# Recognition of a copper-sensing repressor by a minibinder

The target was a bacterial copper-sensing transcriptional repressor.

Target sequence: MSSNYNKDNLITRLKRIEGQVRGLQKMLEEERRCVDVLTQLSAVKGALNKTAEEIMKGYTKSCILEYEQTGNEKMLDELIQVLSKFREI

Starting binder sequence: MTERERERRERIRAEAEELYRLLERLFAAWRELNAAGAAGGSPAKDRYEAEYNDAVDEAEDYVEEIRRRRRQ

Modelled complex:
């Protein structure tokens, strides 16, 4: 795992997302309007997308930094693998 | 440090800098695509999706170019 994306910061983001999901559960229990629930769900998706971006940034920057510092060409293989994940997200 | 080693380090540094630039472009396109997706299926989303795929392709192509150089 890359130090550039700071594990503690990512866990904090995920905890906030967990709270947002619990809020979504509460909205369903309160029989909130469907459009309101979907709006909140869209916000949760946005938060997840931001978290994914931070993970990818940290990992790719770490790969490039190690390549720059050591010439370790295995870091290029790692980078290709991460880029293929961008196509899936 | 030999002249060949200096040239190699300079090449790797330039490659790393270009990779950073390509990734910043990729992440910017990723953010724009996600913002367009929140708007829901607009024709603008198709353009952002194309720009995103182009940015991914460019980054992958550059990595493969580096690998090709090393195999020679």

Every structure and binding outcome described here was predicted by computation, and none was measured.

## Contacts along both binder helices

The first variant combined Y20F, F27R and R70H. On the binder's first helix, Y20 lay against target K61 and I64, and F27 against target M56, K57 and F86. On its second, R70 hydrogen-bonded to target Y67 and paired with target E73. When these mutations were introduced, the predicted complex was far weaker, with no reliable arrangement, and the starting design remained the incumbent. A charge in place of F27, between nonpolar groups and a lysine, was a plausible but unisolated cause.

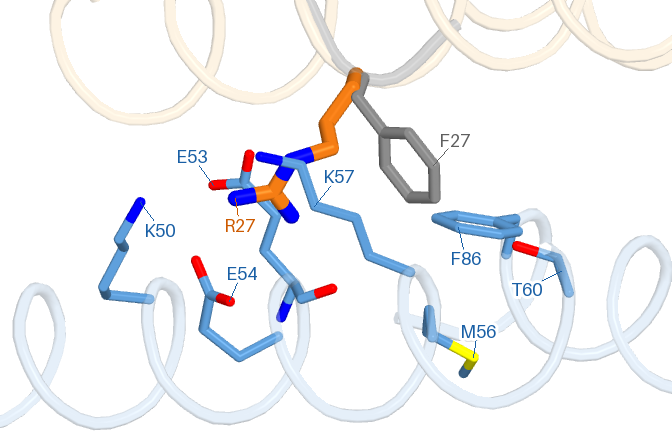
F27R overlaid on the earlier pose near target M56, K57 and F86, with the old side chain gray, the new orange and target residues blue. Here and below, any dashes link polar atoms that lie close in one sampled model; the discussion ignores those that don't recur across predictions.

E15D, W30H and R67K came next. Binder E15 hydrogen-bonded to target Y67, W30 rested on target E53 and I89, and R67 formed a salt bridge with target D77. Given these mutations, predicted binding dropped, and they were discarded. H30 added a hydrogen bond to target E53 and K67 kept the bridge, but D15 only grazed target Y67, perhaps being too short to bond.

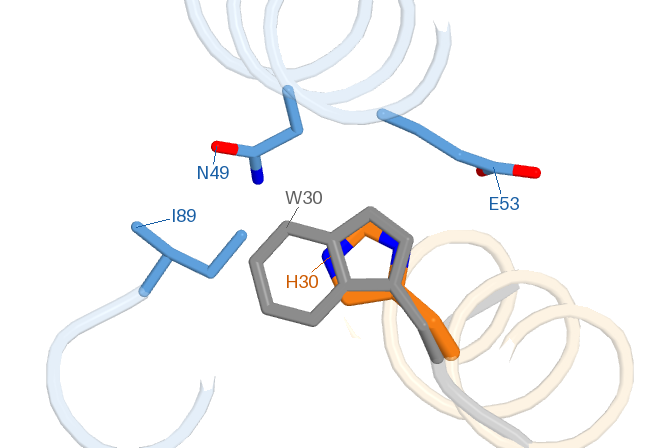
W30H beside target N49, E53 and I89.

E15F, Y20M and Y52F replaced the binder's contacts with target Y67, with K61 and I64, and with the side chain and backbone of F86, respectively. Placed in the incumbent, they shifted predicted binding very unfavorably and were dropped. F15 met target L76 instead, M20 met target T60, and F52 lost the backbone hydrogen bond. Neighboring contacts changed too, suggesting that the first helix had slipped.

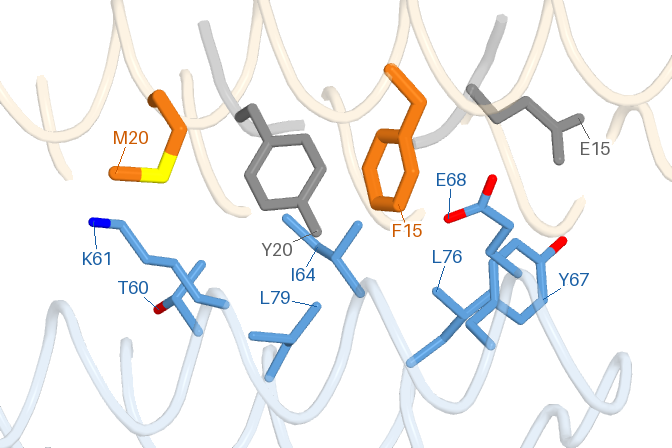
Y20M and E15F with target T60, K61, I64, Y67 and L76.

## The central patch and its flanks

L23F enlarged a first-helix residue that touched target T60 and I64. Under this mutation, predicted binding was better, and the variant became the incumbent. F23 kept target T60 and traded I64 for L79 and L83, while binder F27 gained target T60 and binder W30 gained target F86. The ring probably filled a hydrophobic space that leucine could not span.

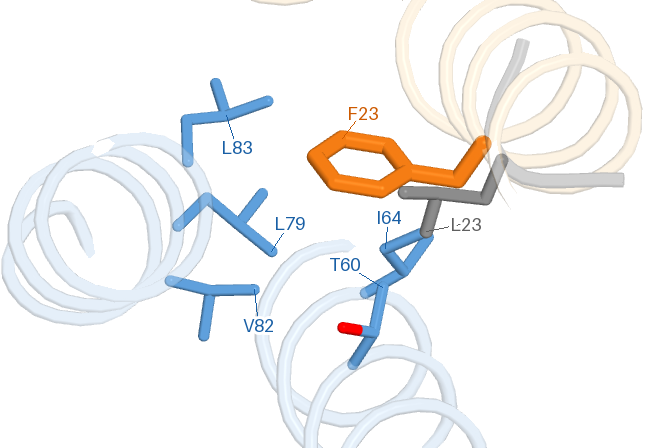
L23F among target T60, I64, L79 and L83.

E15W, F23T and W30H altered that new ring, the bond from binder E15 to target Y67, and the packing of binder W30 on target E53, F86 and I89. The outcome was a greatly destabilized model of the complex, and the variant was rejected. No dependable pose emerged. Small, polar threonine may have left the central space empty, though either other mutation could have contributed.

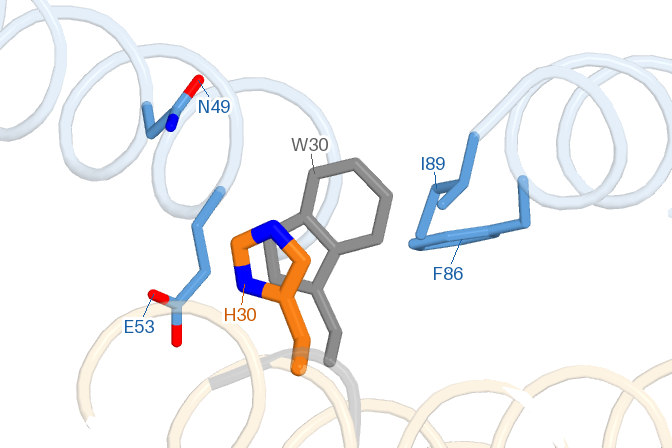
W30H overlaid on the earlier pose near target E53, F86 and I89.

W30H was then tried alone against the same target residues, E53, F86 and I89. With it, the binder was predicted to grip about the same, and W30 stayed. H30 lost target F86 but hydrogen-bonded to target E53, possibly an even exchange. This pointed to the accompanying mutations as the main trouble in both earlier variants containing W30H.

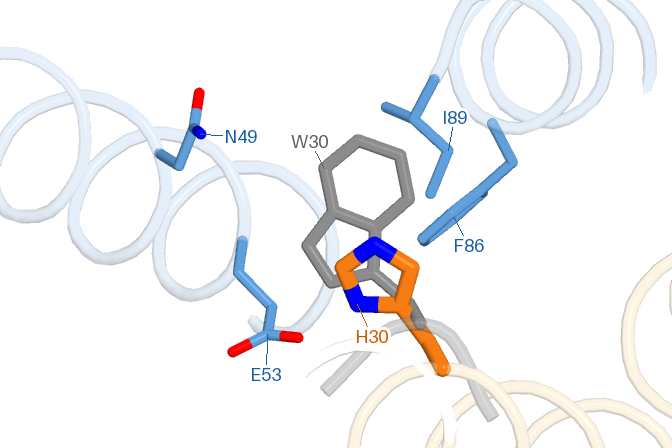
W30H with target N49, E53, F86 and I89.

## The ends of the interface

I12R, V56Y and R67K changed binder residues that touched, respectively, target Y67 and E68, target R87, and target L76 and D77. When they were introduced, the predicted complex was tighter, and all three entered the incumbent. R12 hydrogen-bonded to the backbone of target Y67 and E68, at a helix end where free carbonyls generally welcome a positive donor. Y56 bonded to the backbone of target L83 and packed against L83, F86 and R87. K67 preserved the old contacts, while binder E60 lost its salt bridge to target R87. The new backbone bonds may have helped, but no mutation could be credited alone.

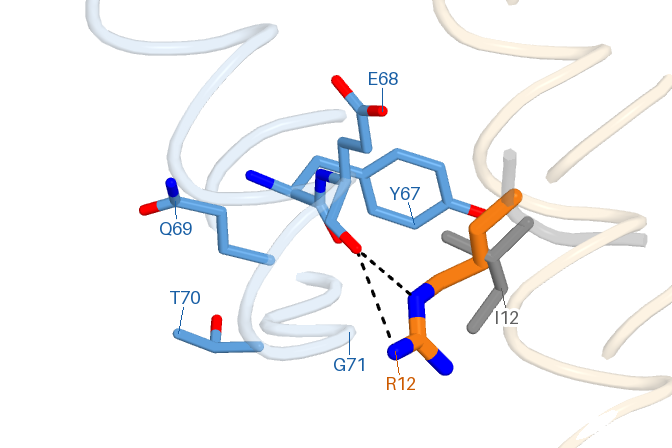
I12R beside target Y67, E68 and G71.

N34V replaced a first-helix residue that only brushed target N49. Given this mutation, predicted binding stayed level, and it was not kept. Valine packed against target N49, a contact probably too peripheral to matter.

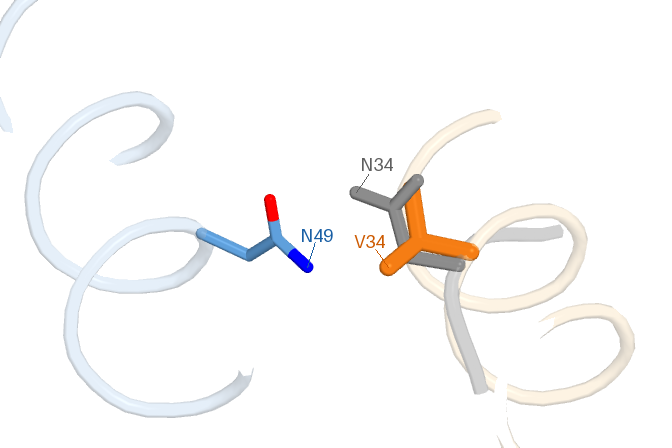
N34V next to target N49.

Y56W enlarged the binder ring lying on target L83, F86 and R87. Placed in the incumbent, it left predicted binding where it was, so tyrosine remained. Tryptophan lost target F86 but kept the other contacts, including the backbone bond, and its extra bulk apparently added nothing.

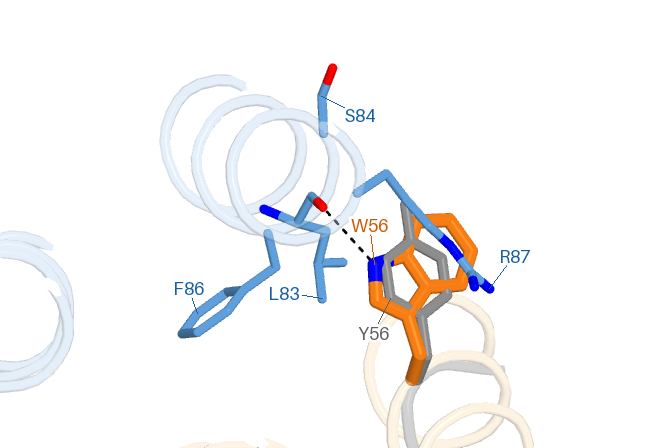
Y56W with target L83, F86 and R87.

## The borders of the hydrophobic face

E15M, Y20R and A59L were combined. Binder E15 bonded to target Y67, Y20 covered target K61 and I64, and A59 scarcely reached target L83. Under these mutations, predicted binding was worse, and the incumbent stood. M15 touched target Y67 without a hydrogen bond, R20 paired with target E68, and L59 met target I80. Binder L26 and F27 both lost target F86, so the new contacts may have come at the expense of central packing.

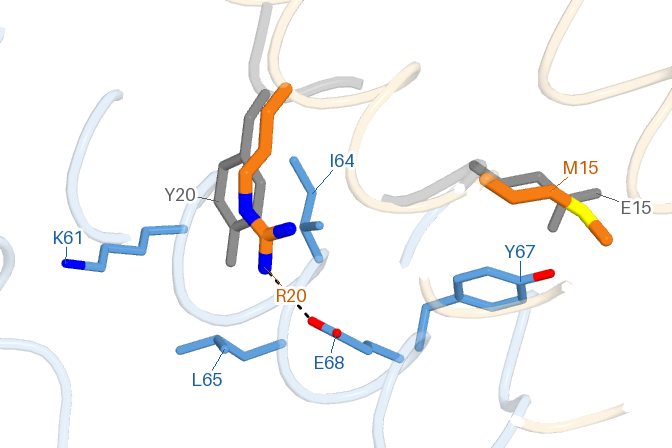
Y20R and E15M near target K61, I64, Y67 and E68.

Y20M, R31E and Y52F followed. Binder Y20 lay on target K61 and I64, R31 paired with target E53 near K57, and Y52 now only skimmed target F86 and R87. The outcome was essentially unchanged predicted stability, and none was retained. M20 kept the tyrosine's partners, and F52 packed on target F86. E31 paired with target K57 but sat near E53, exchanging one attraction and repulsion for another. Tolerance of Y20M and Y52F here cast suspicion on E15F in their earlier combination, although the background differed.

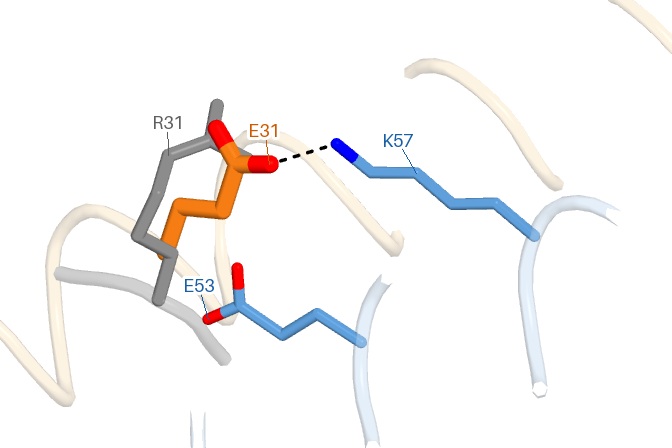
R31E with target E53 and K57.

Y20W, Y56L and E60I changed binder residues touching, respectively, target K61 and I64, target L83, F86 and R87, and target L83. With them, the modelled grip was about the same, and the incumbent stayed. W20 also reached target L65, I60 remained on target L83, and L56 kept its packing without the backbone bond. That bond thus seemed dispensable, unless the other mutations compensated.

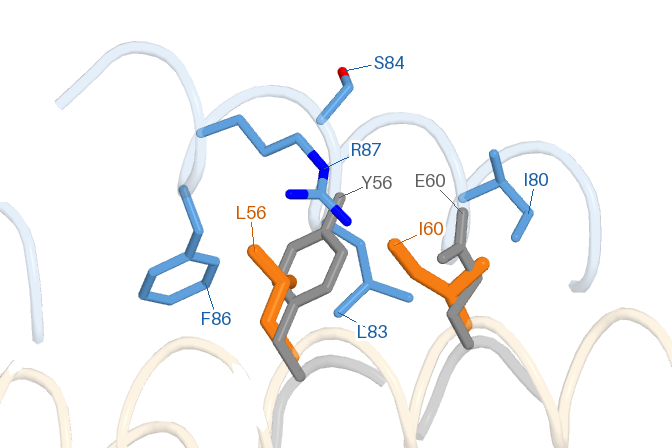
Y56L and E60I near target L83, F86 and R87.

## The polar rim

R70M removed a second-helix arginine bonded to target Y67 and E73. When it was introduced, the predicted complex was no different, and R70 was retained. Methionine packed on both residues, while binder R69 took up a hydrogen bond to target Y67, perhaps offsetting the loss.

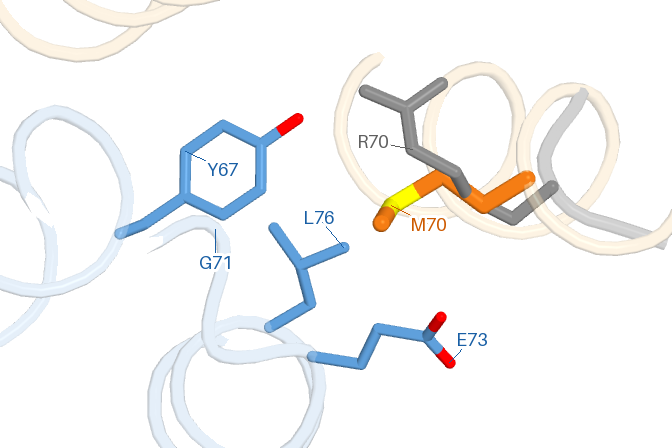
R70M beside target Y67 and E73.

G37E added a charge at a first-helix position with no persistent target contact. Given this mutation, predicted binding held level, and it was set aside. Glutamate likewise found no partner, presumably being too distant.

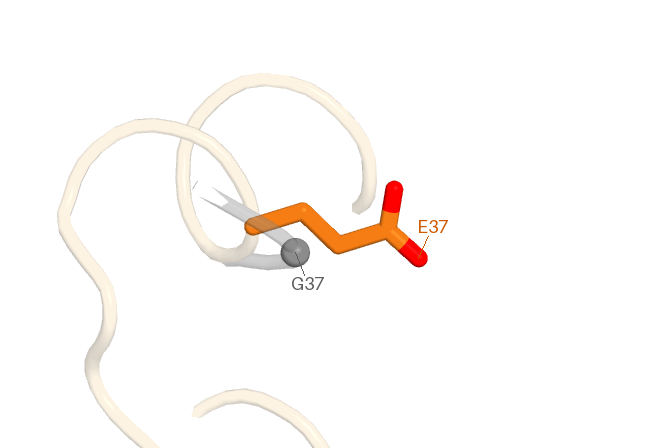
G37E, with no target residue close enough to be drawn.

E24Q neutralized a binder residue in marginal contact with target K57 and K61. Placed in the incumbent, it did not shift predicted binding and was not adopted. Glutamine only grazed target K57, suggesting that the charge had contributed little.

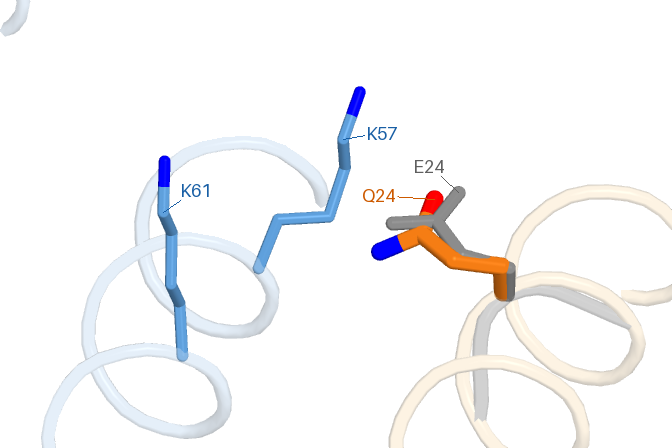
E24Q near target K57 and K61.

E24F, E60Y and E64R were tried together. Binder E24 brushed target K57 and K61, E60 rested on target L83, and E64 hardly reached target I80. Under these mutations, predicted binding was unaffected, and the incumbent remained. F24 packed on both lysines, Y60 added target I80, and R64 had no lasting partner. Binder V63 lost target L79, which may have cancelled any gain.

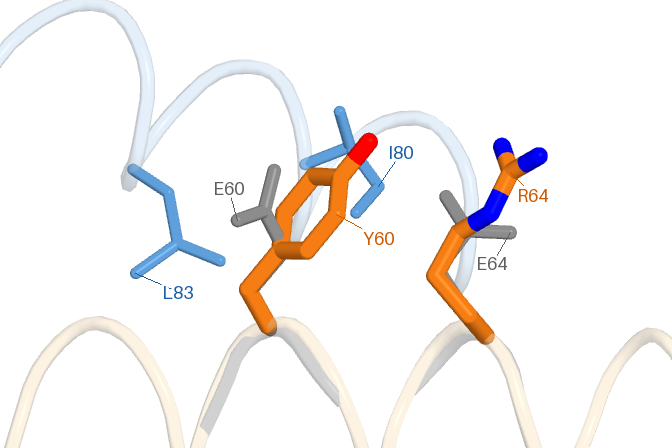
E60Y and E64R near target I80 and L83.

## What the target favored

The best design carried I12R, L23F, V56Y and R67K. It had a confidently modelled interface and was predicted to bind better than the starting design.

Final binder sequence: MTERERERRERRRAEAEELYRLFERLFAAWRELNAAGAAGGSPAKDRYEAEYNDAYDEAEDYVEEIKRRRRQ

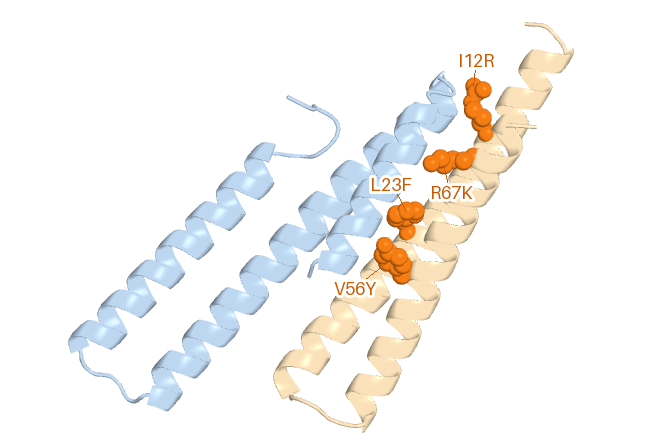
The final complex, with the target pale blue, the binder pale orange and the mutated side chains as orange spheres.

The predictions favored a hydrophobic center, above all phenylalanine at binder position 23 against target T60, L79 and L83, the only gain traced to a single mutation. Binder L19, L26, F27 and V63 completed that surface. At the ends, they favored arginine at binder position 12, facing the backbone of target Y67 and E68, together with a large side chain at 56, where tyrosine, tryptophan and, in combination, leucine served. Binder position 67 paired with target D77 as either lysine or arginine.

Binder E15 appeared worth keeping for its bond to target Y67, since every variant replacing it fared worse, though none changed it alone. Arginine at binder position 27 and threonine at 23 were suspect on similarly indirect evidence, as were combinations that shifted the central packing. Binder positions 24, 30, 31, 34, 37, 60 and 70 tolerated substitution, and added contacts around the rim brought no predicted gain.